Minibinder variants against a bacterial sugar fermentation stimulation protein homolog

The binder covers a surface made mostly of loops and strands on its target, a bacterial sugar fermentation stimulation protein homolog. Lysine and arginine side chains share this surface with a group of nonpolar residues.

Target sequence: MKSRGEAARGRGRAPVIFPDPLVPGRLVRRYKRFLADVVLDDGQSVIAHVANSGSMRTVCEEGARVWLSPARTPGRALAWTWEIIELGQARVGVNTATPNRVVAEALAAGQIPALAGYSRVRREVPYAGRSRIDLLLEDDHRPACYVEIKNVTMKAGDAPEGVVAFPDAVTARGAKHVADLATMVREGARAVLVYVVQRTDGDRVRVADEIDPAYGRAFDQARAAGVEVVCLGCDVDSQQGIRVNRTLSLVRPSLSS

Starting binder, 81 residues: PEEIPDDDDNVIVVKINDNFTLRIEIEEMDDGDFIFDFKVFDKDGKLVSKKRLILDGEDPNYDNKMEDEMNRQVDLFKHKQ

Structure prediction before any mutation:
């Protein structure tokens, strides 16, 4: 009689576990793009690295509970990194490096069916001239799959319940990167745009045409060319880490003209 | 190493030790790139090292790469006289 196989046990989620316990504090301010003043719960004032180039317009609330990871390398100029903010009952991961890690771990655990069936995964691969793809999936019997990963945390104050949006600011390159994916499809590759929602109260993803109209147009053109879209939700927890835990819907309103 | 307050919102200053200070100058380009100039000055204010890093602002790791370079500069000078 065959015992239960490894495949059944391999269906669990692949968390991004912080190697050291996160340390609680209160956000005083974000400044100089990459710095945050934080008062730790023991009363110590510290400076944390902000690993986020975005506006953070809906996730940067002064006085909010934050969670910091300590630097692991002695002599680091910044001893802390800001990882999580709590906004009411919602928990938000603010580190923009985390989405690539949680997707790579979920893919390795077989937890993204849309991206299954490739024997090799390469990260941060040059393509389309000056661009770099987040993941390149390869297999001898299939076209290569180009995967672009976007971090999604913006929740506009007037948004319907559970709706989060990308982008949170105009980006000079966003439309180009999506158009590059479309070019790869036209050249016979597969391309997938993956939105990773790093906040626990996000259930549906929308493209914020009002913030970046050129991105919205490029997005529609890329989908029409055959670029696929996958939206993933995360559990975000100061103790258990961050992991992909669900598939979400893309909300794209009908154009009225 | 200790960040020193500065009024310029595009400049970060880090005291490495009594002998060296790191100044990071930041410029956002129209194409979405960030230019980081890592400049090390000795105690007399003489520029003794400069490294430019150009990073894609849409790279989810770009600011970790910036912090890695900051730490590399600190490591290079933390034991120098």
């Amino acid at each position: 009689m065959k015992s239960r196989g490894e495949a059944a046990r391999g269906r669990g989620r692949a968390p991004v576990i912080f190697p050291d316990p996160l340390v609680p504090g209160r956000l005083v301010r974000r400044y100089k793009r990459f710095l945050a003043d934080v008062v730790l719960d023991d009363g110590q004032s510290v400076i944390a690295h902000v690993a986020n180039s975005g506006s953070m317009r809906t996730v940067c609330e002064e006085g909010a509970r934050v969670w910091l990871s300590p630097a692991r390398t002695p002599g680091r100029a910044l001893a802390w990194t800001w990882e999580i903010i709590e906004l009411g009952q919602a928990r938000v991961g603010v580190n923009t490096a985390t989405p690539n890690r949680v997707v790579a771990e979920a893919l390795a655990a077989g937890q993204i069916p849309a991206l299954a069936g490739y024997s090799r995964v390469r990260r941060e691969v040059p393509y389309a001239g000056r661009s770099r793809i987040d993941l390149l999936l390869e297999d001898d019997h299939r076209p290569a799959c180009y995967v672009e990963i976007k971090n999604v945390t913006m929740k506009a104050g007037d948004a319907p319940e559970g709706v989060v949006a990308f982008p949170d600011a105009v980006t000079a390159r966003g439309a180009k990167h999506v158009a590059d994916l479309a070019t790869m499809v036209r050249e016979g590759a597969r391309a997938v745009l993956v939105y990773v929602v790093q906040r626990t109260d996000g259930d549906r993803v929308r493209v914020a045409d009002e913030i970046d109209p050129a991105y919205g147009r490029a997005f529609d053109q890329a989908r029409a060319a055959g670029v696929e879209v996958v939206c993933l939700g995360c559990d975000v927890d100061s103790q258990q880490g961050i992991r992909v835990n669900r598939t979400l819907s893309l909300v794209r309103p009908s154009l009225s003209s | 190493p200790e960040e020193i307050p500065d009024d310029d919102d595009n400049v970060i200053v880090v005291k490495i030790n009594d002998n060296f200070t790191l100044r990071i100058e930041i410029e956002e380009m129209d194409d979405g790139d960030f230019i980081f100039d890592f400049k090390v000055f000795d105690k007399d204010g003489k520029l003794v090292s400069k490294k430019r890093l150009i990073l894609d602002g849409e790279d989810p790791n770009y600011d970790n790469k910036m912090e890695d370079e900051m730490n590399r500069q600190v490591d290079l000078f933390k034991h120098k006289q």

All structures and changes in binding described here come from computational prediction, and none is measured in the laboratory. Each design is made from the running best, initially the starting binder, and compared with it.

1. E58→D/E67→D shortens two acidic binder side chains. E58, in a loop, forms a salt bridge with target K150 and hydrogen bonds with target H177 and the R173 backbone, while E67, in the helix, pairs with target R76. In this model, the two mutations appear to leave the binder no better or worse at binding the target. D58 retains only packing against H177, and D67 keeps the salt bridge. Preserving both charges may be enough to offset the shorter reach. The running best is unchanged.

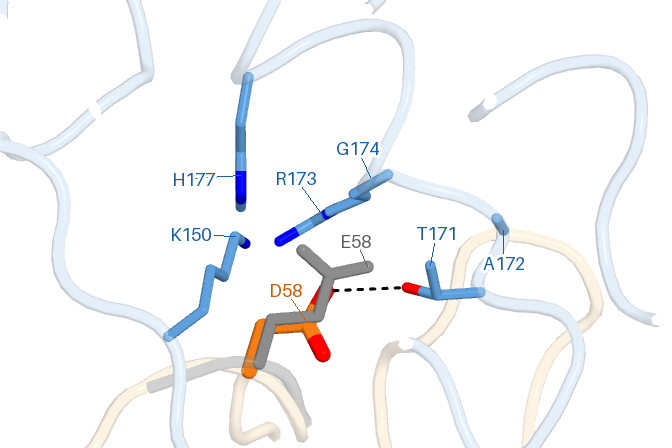
Binder E58→D, with the old side chain in gray, the new one in orange, and target residues including K150, R173 and H177 in blue. In every panel, a dashed line is a polar contact in that particular model; the text follows the consensus of the predictions, so the two can differ.

2. E58→N puts a neutral amide in place of the binder carboxylate that reaches target K150, R173 and H177. Relative to the running best, it is predicted to be detrimental to binding, and it is dropped. The binder cannot be placed reliably, so its new contacts are unknown. Because the similarly sized aspartate is tolerated, loss of charge is the likely cause.

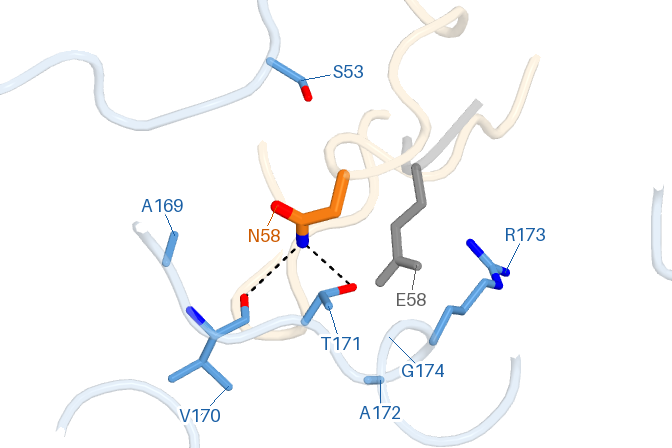
Binder E58→N with target S53 and the stretch from A169 to G174.

3. V11→R/I12→V alters the binder's first strand, where the V11 backbone hydrogen bonds to target K32 and I12 only grazes that lysine. The computed effect is a probable impairment, and neither mutation is kept. No dependable structure of the complex emerges. An arginine may be repelled by target K32 and R33, but its effect cannot be separated from that of the smaller valine.

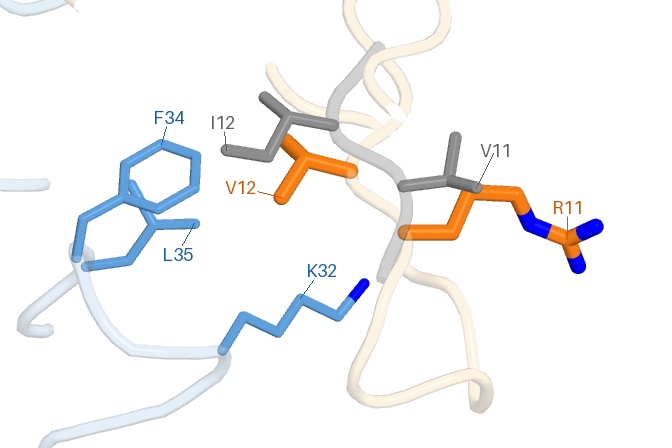
Binder V11→R/I12→V with target K32, F34 and L35.

4. E58→H replaces the binder glutamate that pairs with target K150 with a largely neutral ring. The variant is predicted to lose affinity and is set aside. Its position on the target is uncertain, although the result again suggests a preference for an acid here.

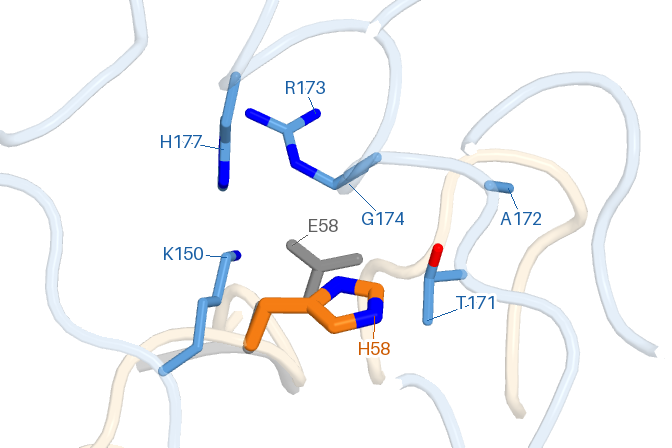
Binder E58→H with target K150, T171 to G174, and H177.

5. D9→E/F34→I lengthens a binder loop residue that lightly contacts target K32 and removes a ring on the third strand that rests against target R33. The predicted verdict is unchanged binding, so the starting binder remains the running best. E9 lies against K32 and hydrogen bonds to its backbone, whereas I34 hardly reaches R33. A gain and a loss may cancel, or both may matter little.

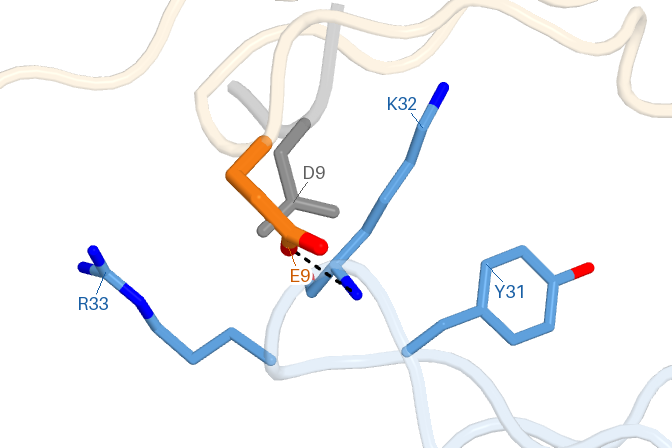
Binder D9→E with target Y31, K32 and R33.

6. I12→K places a positive charge on the binder's first strand, where isoleucine makes marginal contact with target K32. In this model, the mutation appears to leave the binder worse at binding the target, and it is discarded. There is no trustworthy arrangement to inspect, but lysine plausibly suits neither the charge of K32 nor the nonpolar target residues F34 and L35.

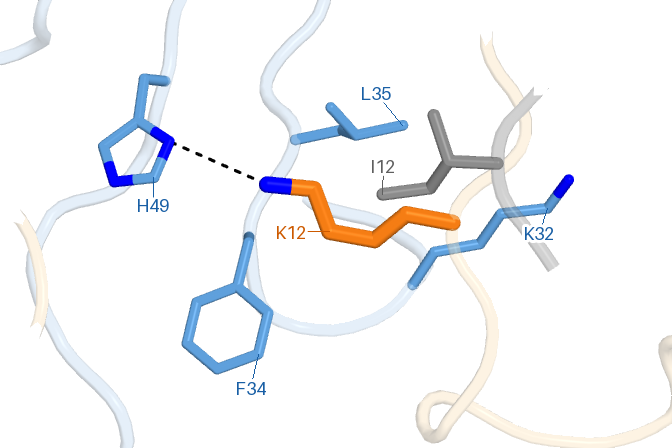
Binder I12→K with target K32, F34, L35 and H49.

7. D9→E/D63→A combines the longer loop acid near target K32 with a change in the binder helix, where D63 sits against target F34, H49 and A51. The pair is predicted to be strongly beneficial for binding and becomes the running best. E9 again engages the K32 backbone, and A63 fits against F34 and A51. Binder Y62 gains a hydrogen bond to target R33, and binder E58 gains one to the target A172 backbone. Burying a carboxylate against nonpolar groups is costly, so removing D63 probably matters most, although neither mutation is tested alone.

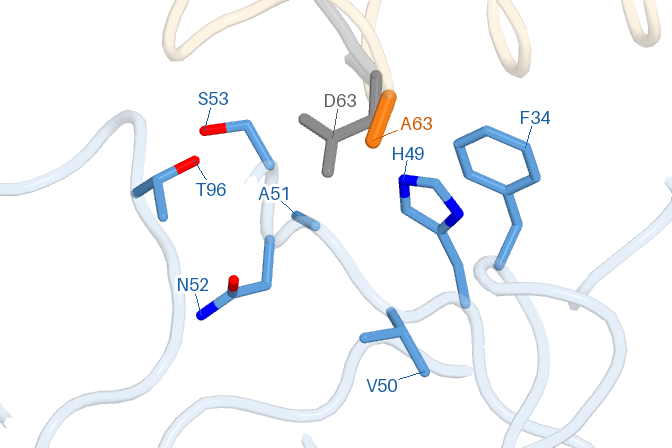
Binder D63→A with target F34, H49 to S53, and T96.

8. N64→S shortens a binder helix residue that hydrogen bonds to target H49. The modelled effect is a probable impairment, so N64 stays. Serine scarcely contacts H49, and the bond from binder Y62 to target R33 also disappears. A new backbone hydrogen bond from binder G57 to target S53 apparently does not make up for these losses.

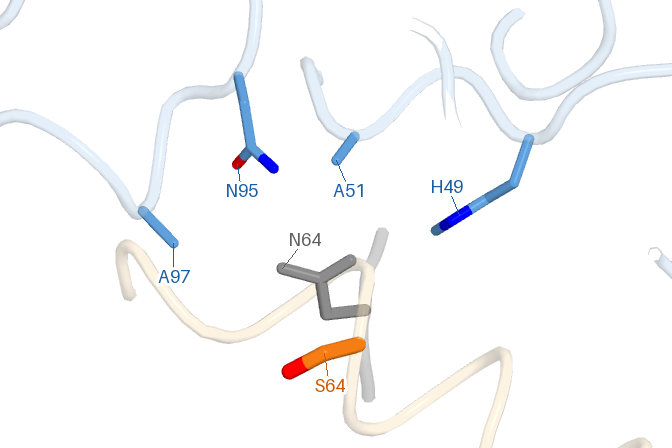
Binder N64→S with target H49, A51, N95 and A97.

9. E58→H is now made in the running best from design 7, where binder E58 lies along target T171 to R173 and hydrogen bonds to the backbone of A172, R173 and G174. The variant is expected to lose affinity and is not retained. Histidine preserves the packing but bonds only to R173. A carboxylate can accept hydrogen bonds from several backbone amides at once, which likely suits this site better.

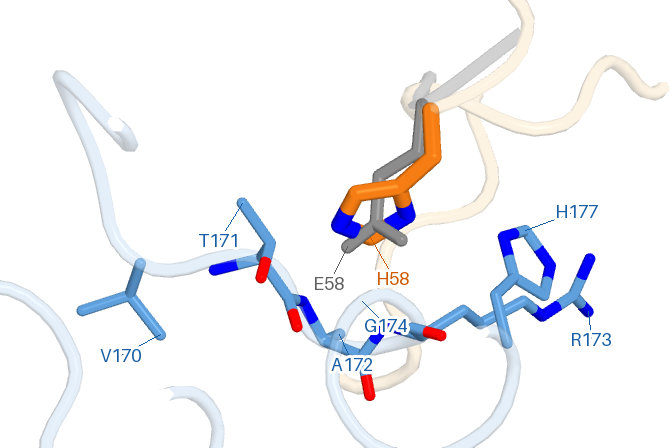
Binder E58→H with target V170 to G174 and H177.

10. I26→F enlarges a residue on the binder's second strand that contacts target F34. The computed verdict is improved binding, and the design becomes the running best. F26 keeps that contact and also reaches target K32. The broader ring probably buries more nonpolar surface, including the hydrocarbon part of the lysine.

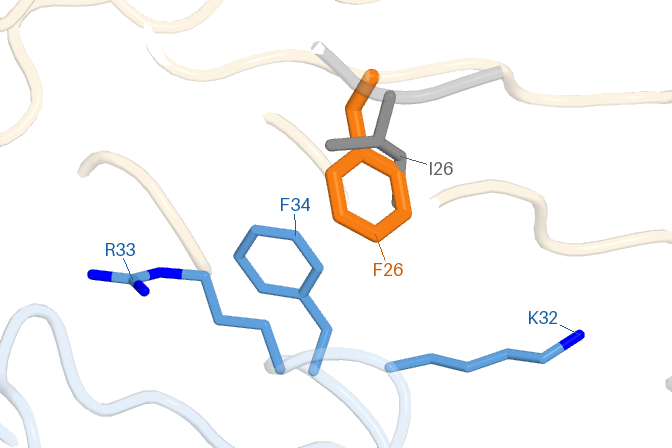
Binder I26→F with target K32, R33 and F34.

11. E3→K/D59→R reverses two charges in binder loops. E3 rests on target L35 and I47, and D59 just brushes target S53. In this model, the pair appears to leave binding no better or worse, and it is not carried forward. K3 has no stable partner, while R59 forms salt bridges with target E124 and D134 and a hydrogen bond to the target R132 backbone. The lost packing may offset these gains, or exposed ion pairs may add little.

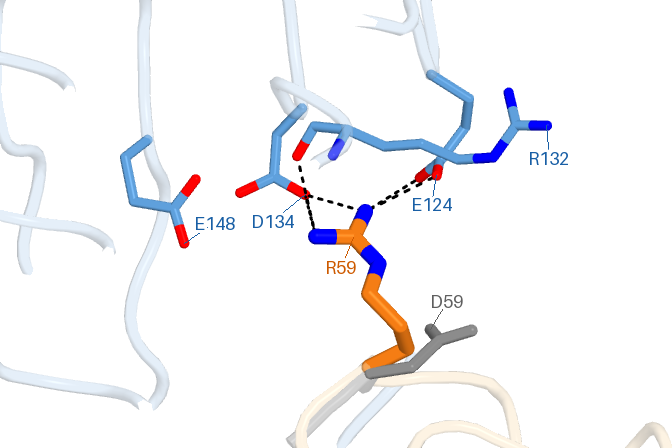
Binder D59→R with target E124, R132, D134 and E148.

12. D33→H replaces an acid on the binder's third strand that forms a salt bridge with target R173. It is predicted to be neutral for binding, and the running best stands. H33 makes little contact with the arginine. The bridge may be dispensable because other binder acids, including D31, also pair with R173.

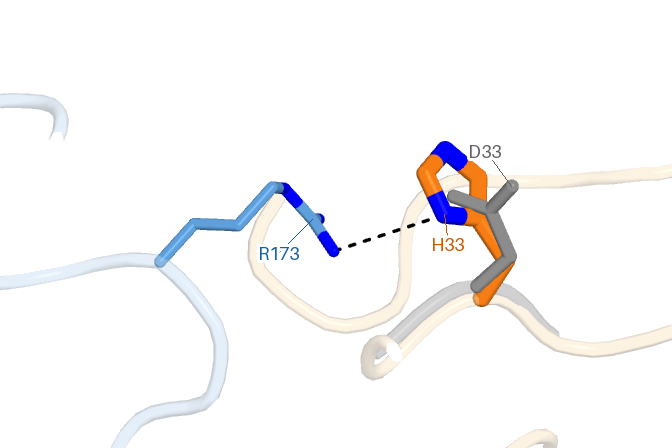
Binder D33→H with target R173.

13. E67→F puts an aromatic ring in the binder helix, where the glutamate now touches and hydrogen bonds to target H49. The modelled result is a probable wash, and E67 stays. F67 contacts target F34, L35, H49 and L78 but gives up the hydrogen bond. The wider packing may only repay that loss.

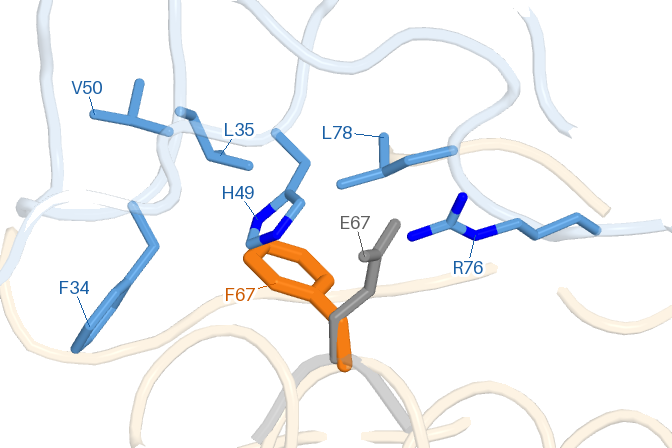
Binder E67→F with target residues including F34, L35, H49 and L78.

14. I12→F/D31→E enlarges two binder residues. I12 now sits against target K32, F34 and L35, and loop residue D31 holds target R173 through a salt bridge and a backbone hydrogen bond. The variant is predicted to lose a great deal of affinity and is rejected. F12 no longer contacts K32, and E31 keeps only the backbone bond. Binder E3, Y62 and A63 also lose contacts with target L35, R33 and F34, respectively. The bulkier ring may displace its neighbors, but either mutation could be responsible.

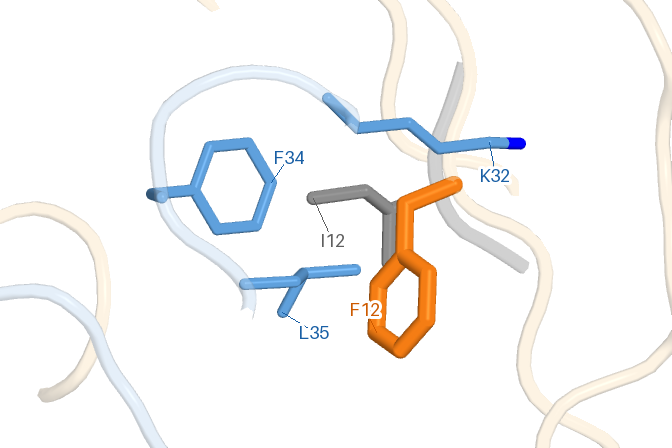
Binder I12→F with target K32, F34 and L35.

15. E3→I removes a charge near the binder's N terminus, where glutamate lies against target L35 and I47. The predicted verdict is improved binding, and the mutation is kept. I3 contacts target I47 and L78. A branched hydrocarbon likely matches this nonpolar patch better than either glutamate or lysine.

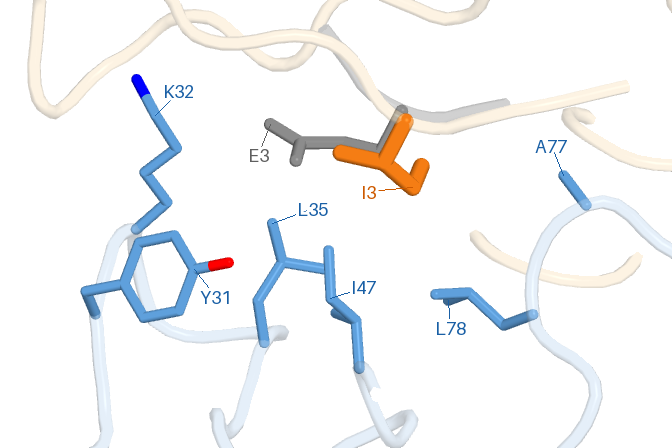
Binder E3→I with target residues including L35, I47 and L78.

The best design overall is design 15, which carries E3→I/D9→E/I26→F/D63→A. It is predicted to bind far better than the starting binder, and its interface is modelled with confidence.

Final sequence: PEIIPDDDENVIVVKINDNFTLRIEFEEMDDGDFIFDFKVFDKDGKLVSKKRLILDGEDPNYANKMEDEMNRQVDLFKHKQ

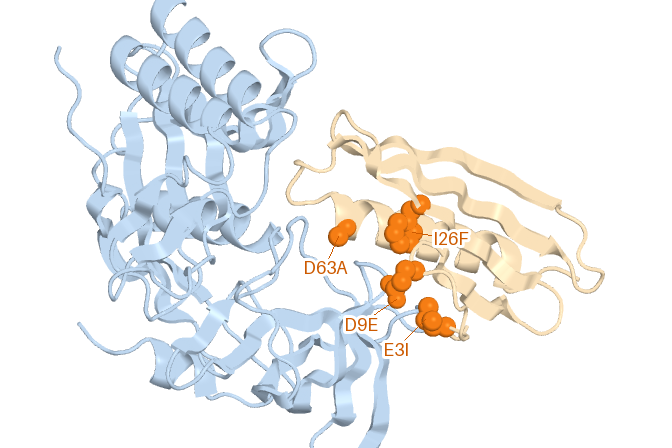
The final complex, with the target in pale blue, the binder in pale orange, and the side chains that differ from the start as orange spheres.

The predictions favor a binder that surrounds target F34 with nonpolar and aromatic side chains, here I12, F26, F36, Y62, A63 and M66. They prefer phenylalanine to isoleucine at binder position 26, and probably a small, uncharged residue at position 63. Isoleucine at position 3 extends this nonpolar contact to target I47 and L78.

Among polar contacts, they favor an acid at binder position 58, facing the target backbone from A172 to G174, and asparagine at position 64, long enough to reach target H49. Binder acids also cluster around target R173, although D33 appears replaceable. Position 67 tolerates either an acid or an aromatic ring, and the separate value of E9 remains unresolved.

The changes to avoid, according to the predictions, are asparagine or histidine at binder position 58, serine at 64 and lysine at 12. The pairs V11→R/I12→V and especially I12→F/D31→E are also disfavored, which argues for keeping isoleucine at position 12.